# A nanobody on the helices of a LysR regulator

The starting design is a nanobody that rests its three CDR loops on a mostly helical surface of a LysR family transcriptional regulator from Pseudomonas viridiflava. All structures and binding outcomes here are predicted by computation, and none is measured.

The target, possibly one domain of the full protein: MINHPQHKKYFAMRRLNLNHLHTFSLVIAHGSFSAAAERLHLTQPAVSLQVRQLEDQLNLRLIERVGKRLKPTSAGGALLQHISRTAAVVEDTLL

The starting nanobody: EVQLVESGGGLVQPGGSLRLSCAASGFGFEYFRMSWVRQAPGKGLEWVSYIMPKGDTTNYADSVKGRFTISRDNSKNTLYLQMNSLRAEDTASYYCARLEFFFASFDVWGQGTLVTVSS

A model of the two together, with the target as the first chain:
């Protein structure tokens, strides 16, 4: 019998790859895998693989296509908010 | 097309108030930190304030704390800056800017709106 909410919370606490998080964020910011790849000096297949590896690690879909545009899923949107909070904290600490 | 358009600048007397708006389009506004940055005539860029994607957390430069309030309305894709108790040193072009997720840098800028504080 599960005491429900803590299992979801601990499931998401595995070590995350910051490069994969950064790559995911650039795909959303530039609206395409190819534009993110140019910014990162990587190939489009490499960017796609990094995002998939992140999705597999989290067991969550993070990006969906709506028409011609890429949009974060609900989980992807939540992750972007956490990325922003983490970046702000690190920025404050390093200053 | 990703675009930021500022409005609401003008001439105002010291001690006065002004509200700036920034209309965003072409991107998921609600996912990004947004910032105001200003440039006084003949000076460099000065960061003014940022606001988190949900609008729940804000941060201000010391020079404007207590006088300026940043806010956003994600349903209207609009960023705001309420400026109170204006001083001559607040005279500047005010720019709306989108923050990158991982870096303290700005990847999309508006064209700016001029605020002049003068007697």
């Amino acid at each position: 019998m599960i005491n429900h909410p803590q299992h979801k919370k601990y499931f998401a606490m595995r070590r995350l790859n910051l490069n994969h998080l950064h790559t995911f964020s650039l795909v959303i910011a530039h609206g395409s895998f190819s534009a993110a790849a140019e910014r990162l000096h990587l190939t489009q297949p490499a960017v796609s693989l990094q995002v998939r590896q992140l999705e597999d690690q989290l067991n969550l879909r993070l990006i969906e296509r709506v028409g011609k545009r890429l949009k974060p899923t609900s989980a992807g949107g939540a992750l972007l908010q956490h990325i922003s909070r983490t970046a702000a904290v690190v920025e404050d600490t390093l200053l | 097309e990703v675009q930021l358009v500022e409005s609401g600048g003008g001439l105002v007397q010291p001690g006065g108030s002004l509200r700036l708006s920034c209309a965003a389009s072409g991107f998921g506004f609600e996912y990004f930190r947004m910032s105001w940055v200003r440039q006084a005539p003949g000076k460099g860029l000065e960061w003014v304030s940022y606001i988190m994607p949900k609008g729940d957390t804000t941060n201000y430069a010391d020079s404007v704390k207590g006088r300026f309030t940043i806010s956003r309305d994600n349903s209207k894709n609009t960023l705001y800056l309420q400026m109170n108790s204006l001083r001559a040193e607040d005279t500047a072009s005010y720019y709306c800017a989108r923050l990158e997720f991982f870096f303290a840098s700005f990847d999309v800028w508006g064209q700016g709106t001029l605020v002049t504080v003068s007697s």

Residues are numbered sequentially along each chain, not by an antibody scheme. In CDR1, the binder's Y31 lies against target P72, G77 and L80, while its R33 forms a salt bridge with target E91. CDR2 covers target Q81, S84, R85 and A88. In CDR3, E100 pairs with target R39, and F101, F102 and F103 settle around target L21, H22, S25, L80 and I83.

Every edit is to the binder. Each mutant is compared with the parent sequence, meaning the best design so far.

## The CDR3 rings and the salt bridges

What happens with D56N and F101L?

Predicted affinity falls sharply. In the parent sequence, the binder's D56 only grazes target R85, while F101 rests against target S25 and L80. The mutant has no reliable placement on the target. Leucine may be too small to replace the ring, though the loss of aspartate's charge could also matter.

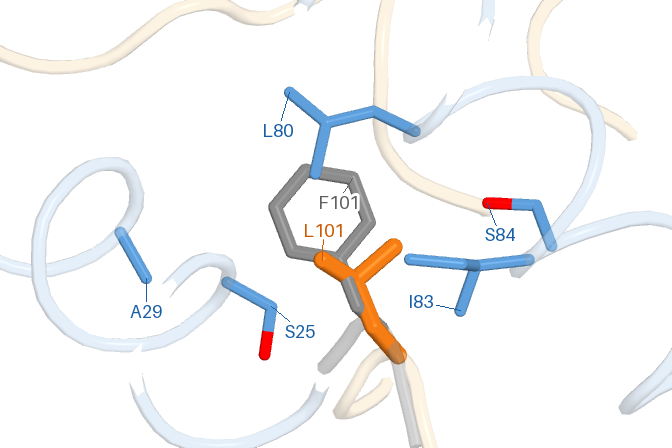
F101L is shown near target S25, L80 and I83, with the old side chain gray, the new one orange and target residues blue. Each close-up shows one of several predicted models, with close polar atoms joined by dashes; a bond that most other predictions lack is treated as absent in the text.

How does the binder fare with R33L and E100D?

The result is a large fall in predicted affinity, and the complex cannot be modelled with confidence. The binder's R33 and E100 normally form salt bridges with target E91 and R39. Leucine has no charge to offer, and aspartate keeps its charge on a shorter arm, so both pairings may suffer.

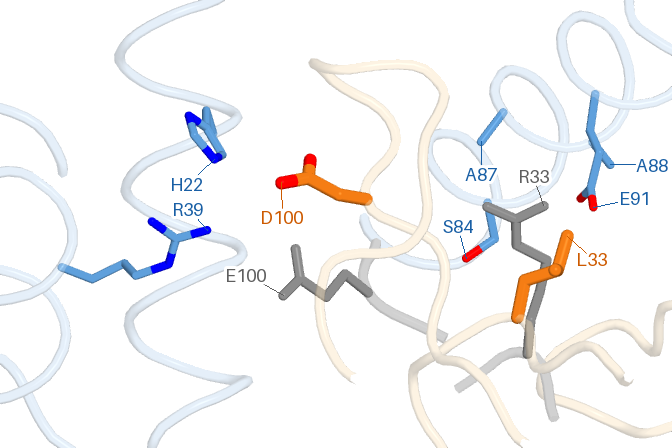
R33L and E100D are shown with target residues including R39, S84 and E91.

What do D56I and F103L do?

Predicted affinity falls. The binder's I56 makes no lasting contact where aspartate brushes target R85. Its L103 gives up the ring's contact with target H22 and only skims E91. A flat ring probably suits the histidine better than a branched chain does.

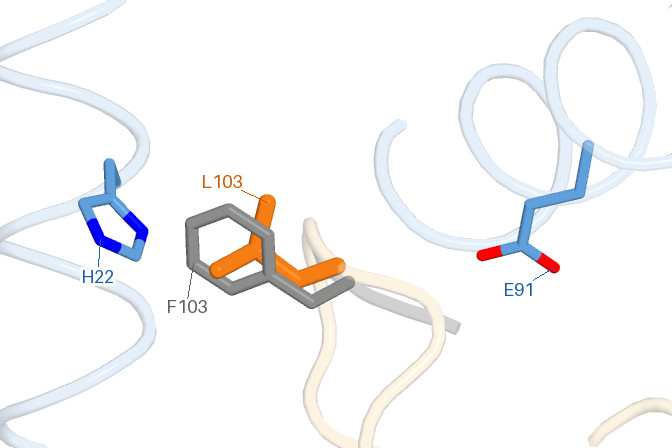
F103L is shown beside target H22 and E91.

## The loops along the target's S84 to E91 helix

What follows from M52E and A104P?

Predicted affinity falls steeply, leaving no dependable binding position. The binder's M52 lies against target S84 and R85, and the backbone of A104 hydrogen-bonds to target E91. Proline lacks the backbone NH that such a bond needs, and glutamate puts a charge where a nonpolar chain sits. Either could be responsible.

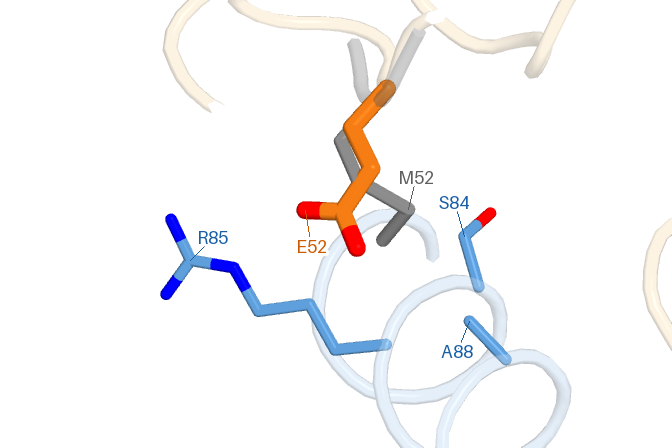
M52E is shown with target S84, R85 and A88.

What if the arginine changes address, with R33V and A104R?

Predicted affinity falls, and the mutant's placement is uncertain. In the parent sequence, both binder positions meet target E91, R33 through its charge and A104 through its backbone and close packing. Valine cannot form a salt bridge, and an arginine at 104 apparently does not make up for it.

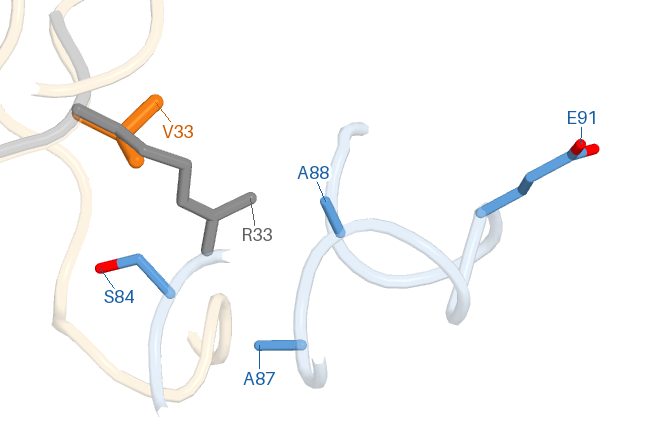
R33V is shown near target S84, A87, A88 and E91.

Where do R33H and F101V leave the design?

Predicted affinity falls a long way, and no convincing complex emerges. Histidine is shorter than the binder's R33 and usually neutral, so it is probably a poor partner for target E91. Valine also offers much less surface than F101 presents to target S25 and L80.

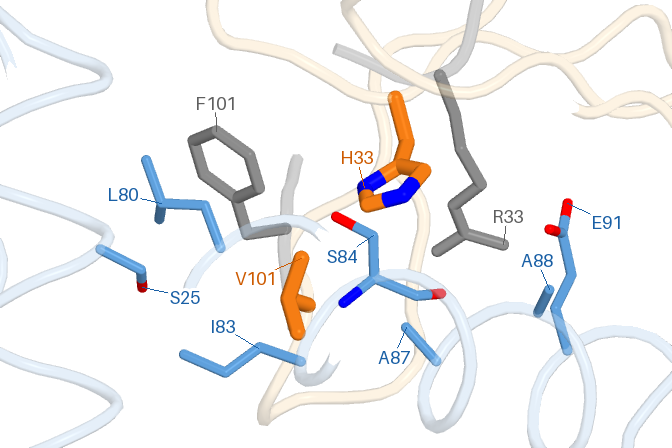
F101V and R33H are shown among target residues including S25, L80, S84 and E91.

What comes of Y50H and K54N?

Predicted affinity holds about level, and the parent sequence is kept. The binder's H50 loses tyrosine's contact with target A88. Its N54 hydrogen-bonds to target R85 in place of lysine's contact with Q81, and the backbone of binder E30 now bonds to Q81. The gains and losses may simply cancel.

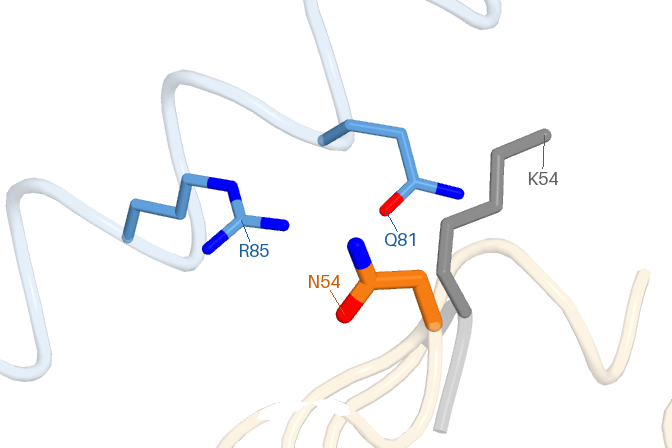
K54N is shown with target Q81 and R85.

What is the effect of R33E and F102P?

A steep fall in predicted affinity follows, with no trustworthy placement. The binder's R33 gives way to an acid that would be expected to repel target E91. Proline meanwhile removes the ring that sits against target L21, H22 and I83, and it restricts the CDR3 backbone.

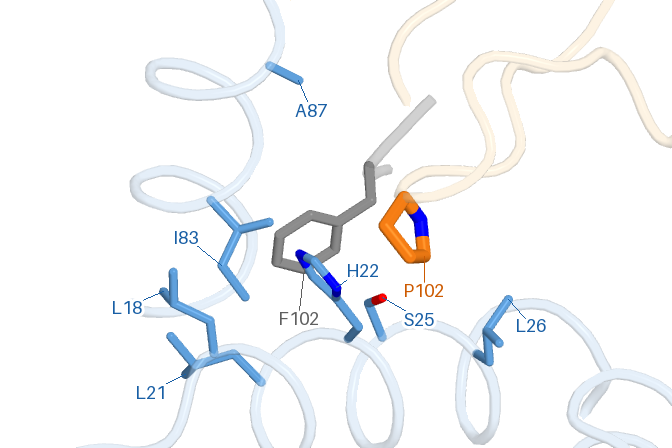
F102P is shown among target residues including L21, H22 and I83.

How do M52A and D56S turn out?

Predicted affinity falls heavily, and the model cannot settle on a binding position. Alanine has little of the surface that the binder's M52 lays on target S84 and R85. Serine lacks the charge that D56 holds near R85. Together they probably leave CDR2 with too little grip on this helix.

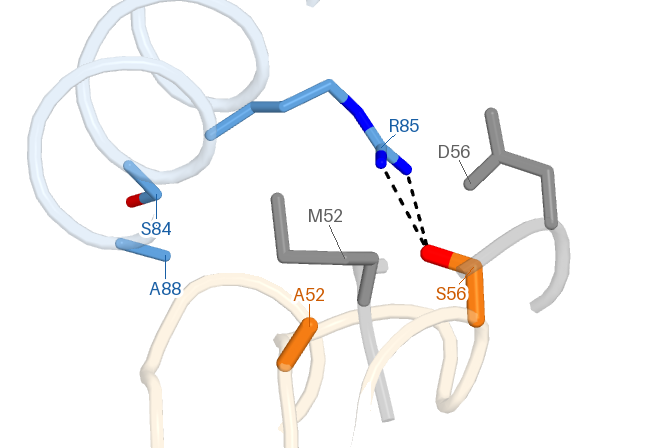
M52A and D56S are shown beside target S84, R85 and A88.

## The rim of the site and the CDR2 flank

What happens with G28P and A104W?

Predicted affinity rises, and this mutant becomes the parent sequence. The binder's G28 has no regular partner, whereas P28 lightly touches target I28 and P72. Its W104 lies against target E91, although alanine's backbone hydrogen bond is not seen in this model. Binder F32 and R98 also gain packing against target I28 and A29, respectively. Proline may steady CDR1 while tryptophan adds surface, but their shares cannot be separated.

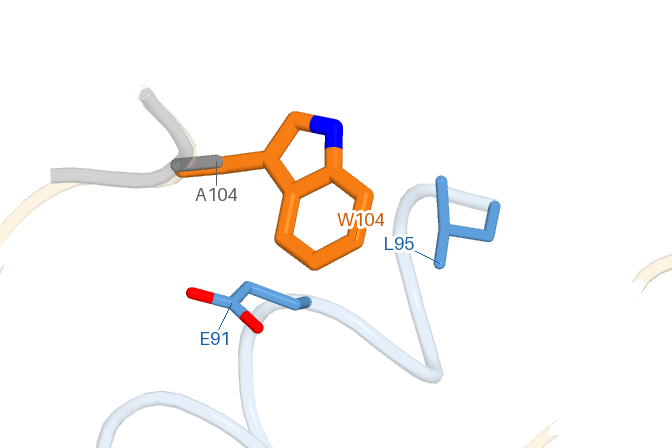
A104W is shown with target E91 and L95.

What do F27I and R33T bring?

They bring a large fall in predicted affinity and an unreliable placement. The binder's F27 has no consistent target contact, though it may support the loop from within. Threonine cannot reproduce the salt bridge from R33 to target E91. Every replacement of R33 tried accompanies a fall, which suggests the arginine matters, although it never changes alone.

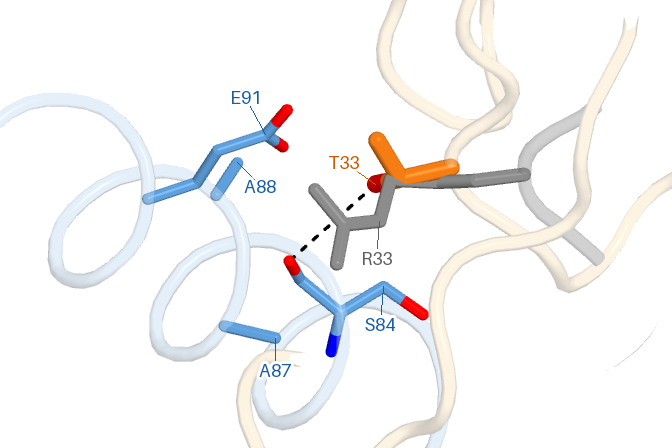
R33T is shown near target S84, A87, A88 and E91.

How does the design respond to T57R and E100V?

Predicted affinity rises, and both edits are carried forward. The binder's R57 forms a salt bridge with target D92, where threonine has no stable contact. Its V100 trades the salt bridge with target R39 for packing against S25 and L26.

The whole binder also shifts. Its Y50 sits against target A88 and D92, F101 leaves target S25 and L80 and reaches L18, and F102 leaves target L21. The new charge pair and the nonpolar contact plausibly favor this position together.

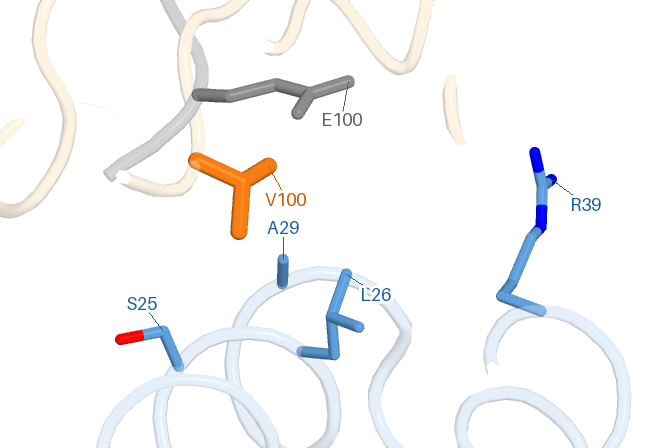
E100V is shown among target S25, L26, A29 and R39.

What about Y50R with M52A?

Predicted affinity falls. The binder's R50 forms salt bridges with target E91 and D92, replacing tyrosine's packing on A88 and D92 and its hydrogen bond to D92. Alanine at 52 loses hold of target S84 and R85. The hydrogen bonds from binder N59 to D92 and from the W104 backbone to E91, both present in the current parent sequence, also disappear. The added charge pairing apparently cannot repay these losses.

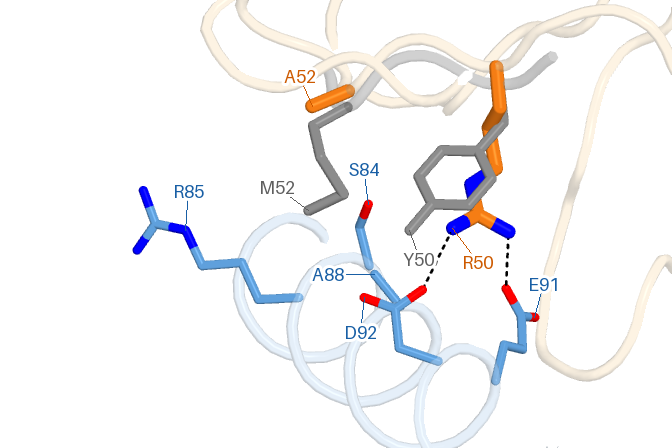
Y50R and M52A are shown with target residues including S84, R85, E91 and D92.

What changes with M52L and F106Y?

Predicted affinity rises, so the mutant takes over as the parent sequence. The binder's L52 meets target S84 and R85 just as methionine does, and neither ring at 106 makes lasting contact with the target. The contacts do not explain the gain.

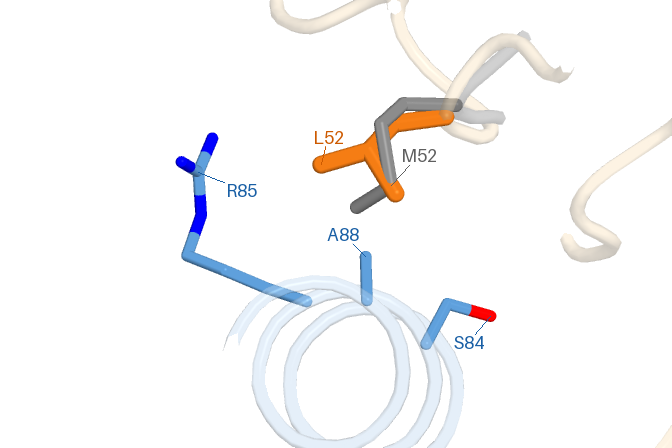
M52L is shown beside target S84, R85 and A88.

## The CDR1 patch and the CDR3 tip

What results from P28N and F103L?

Predicted affinity falls. By now the binder's P28 sits against target I28, and F103 lies on target V90 and L94. Asparagine only brushes I28 and the region from R69 to P72. Leucine keeps the backbone hydrogen bond to target E91 but loses the packing on V90 and L94, perhaps because it is smaller than the ring.

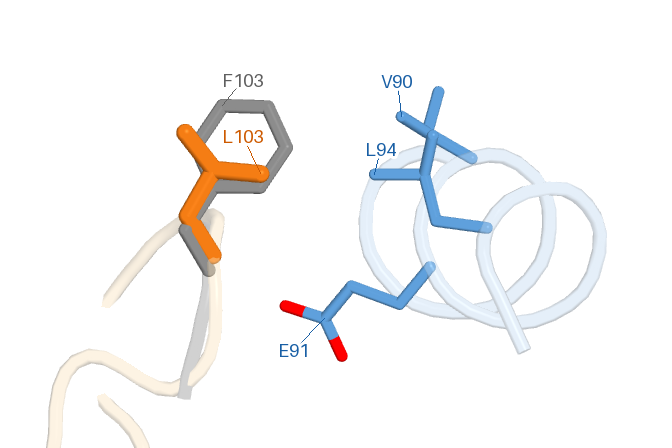
F103L is shown with target V90, E91 and L94.

How do E30T and Y31I affect the design?

Predicted affinity falls sharply. Binder position 30 just grazes target Q81 with either side chain. Y31, however, spans target P72, G77 and L80, while isoleucine reaches only L80, and binder P28 loses its packing on target I28. The tyrosine edit is the likelier cause, since a broad ring can lie close over the spot left open by a glycine.

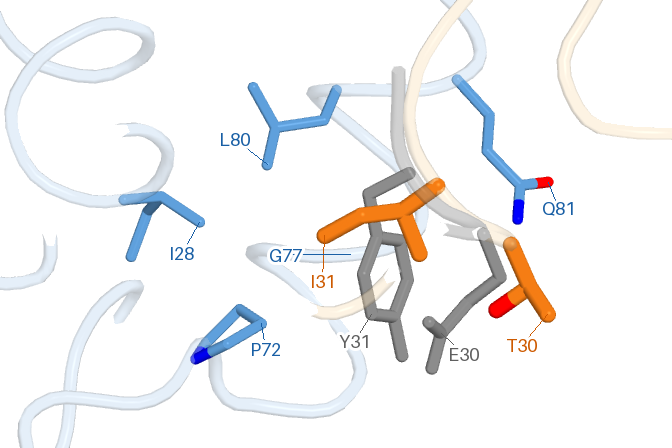
Y31I and E30T are shown near target I28, P72, G77, L80 and Q81.

What happens when V100F comes with F103S?

There is a large fall in predicted affinity. The binder's F100 keeps valine's contact with target L26 and adds A29, but S103 loses both the packing on target V90 and L94 and the backbone bond to E91. Binder P28, R33 and F101 also slip off target I28, A87 and H22, respectively. Serine is probably too small and polar here, and the bulkier residue at 100 may unseat the loops as well.

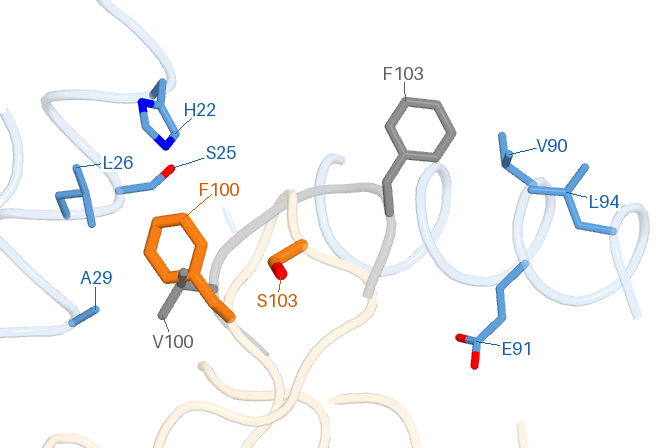
V100F and F103S are shown among target residues including L26, A29, V90 and L94.

What is the outcome of F102L and F103L?

Predicted affinity falls. The binder's F102 covers target T86 and A87, while leucine keeps only A87. Its L103 stays with target E91 but leaves V90 and L94. Binder R33 loses target A87 too, and W104 loses target L94. Being hydrophobic seems insufficient at these positions, where the rings cover more of the helix.

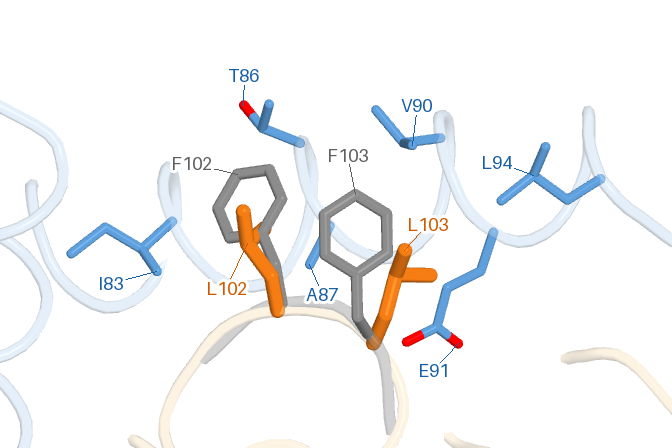
F102L and F103L are shown with target residues including T86, A87, V90 and L94.

What if L52M and V100E restore the starting residues at those positions?

Predicted affinity falls steeply. The binder's M52 keeps target S84 and R85 and adds A88, while E100 exchanges packing on target L26 for the old salt bridge with R39. Binder F101 returns to target S25 and L80, and K54 comes close to the like-charged target R85. Binder R33, W47 and Y50 lose their packing on target A87, L95 and D92, respectively. The glutamate may be drawing the binder back toward its original position, though methionine could contribute.

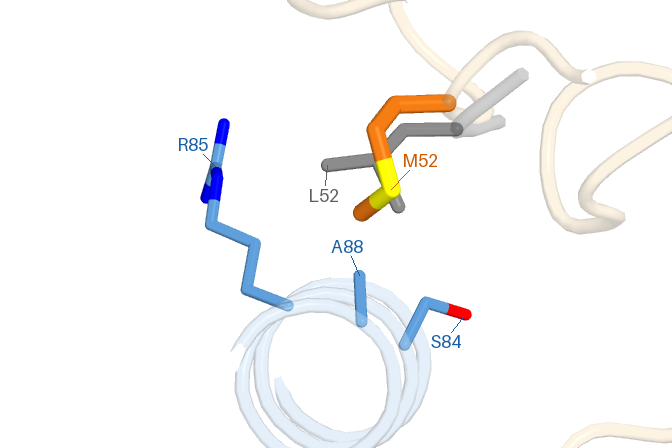
L52M is shown beside target S84, R85 and A88.

## What this target wants

The best design carries G28P, M52L, T57R, E100V, A104W and F106Y. Its predicted affinity is far higher than that of the start, and its interface is modelled with confidence.

Its sequence is: EVQLVESGGGLVQPGGSLRLSCAASGFPFEYFRMSWVRQAPGKGLEWVSYILPKGDRTNYADSVKGRFTISRDNSKNTLYLQMNSLRAEDTASYYCARLVFFFWSYDVWGQGTLVTVSS

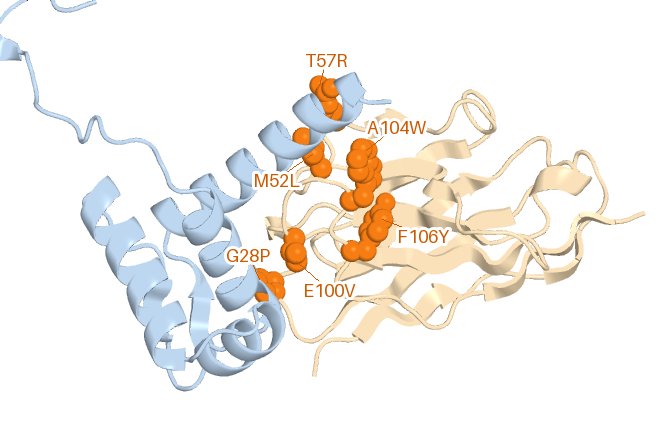
The whole final complex is shown with the target pale blue, the binder pale orange and the side chains that differ from the start as orange spheres.

Because the edits come in pairs, the evidence for any single position is indirect. Overall, the predictions favor broad aromatic coverage of the target's helices. Binder Y31 covers target P72, G77 and L80, and F101 sits among target L18, L21, H22 and I83. F102 lies on target T86 and A87, F103 on V90 and L94, and W104 on E91 and L94.

They also favor arginines at binder positions 33 and 57, facing target E91 and D92. The binder backbone at 103 and 104 adds hydrogen bonds to E91, and binder Y50 and N59 add them to D92. Moderately sized nonpolar residues suit the remaining spots, with binder P28 against target I28, L52 against target S84 and R85, and V100 against target L26.

The predictions argue against replacing the binder's R33, shrinking its rings at 31 and 101 to 103, cutting position 52 down to alanine, or putting proline at 102 or 104. They also caution against valuing a salt bridge for its own sake, since mutants that gain one through R50 or a restored E100 lose packing elsewhere and fall in predicted affinity.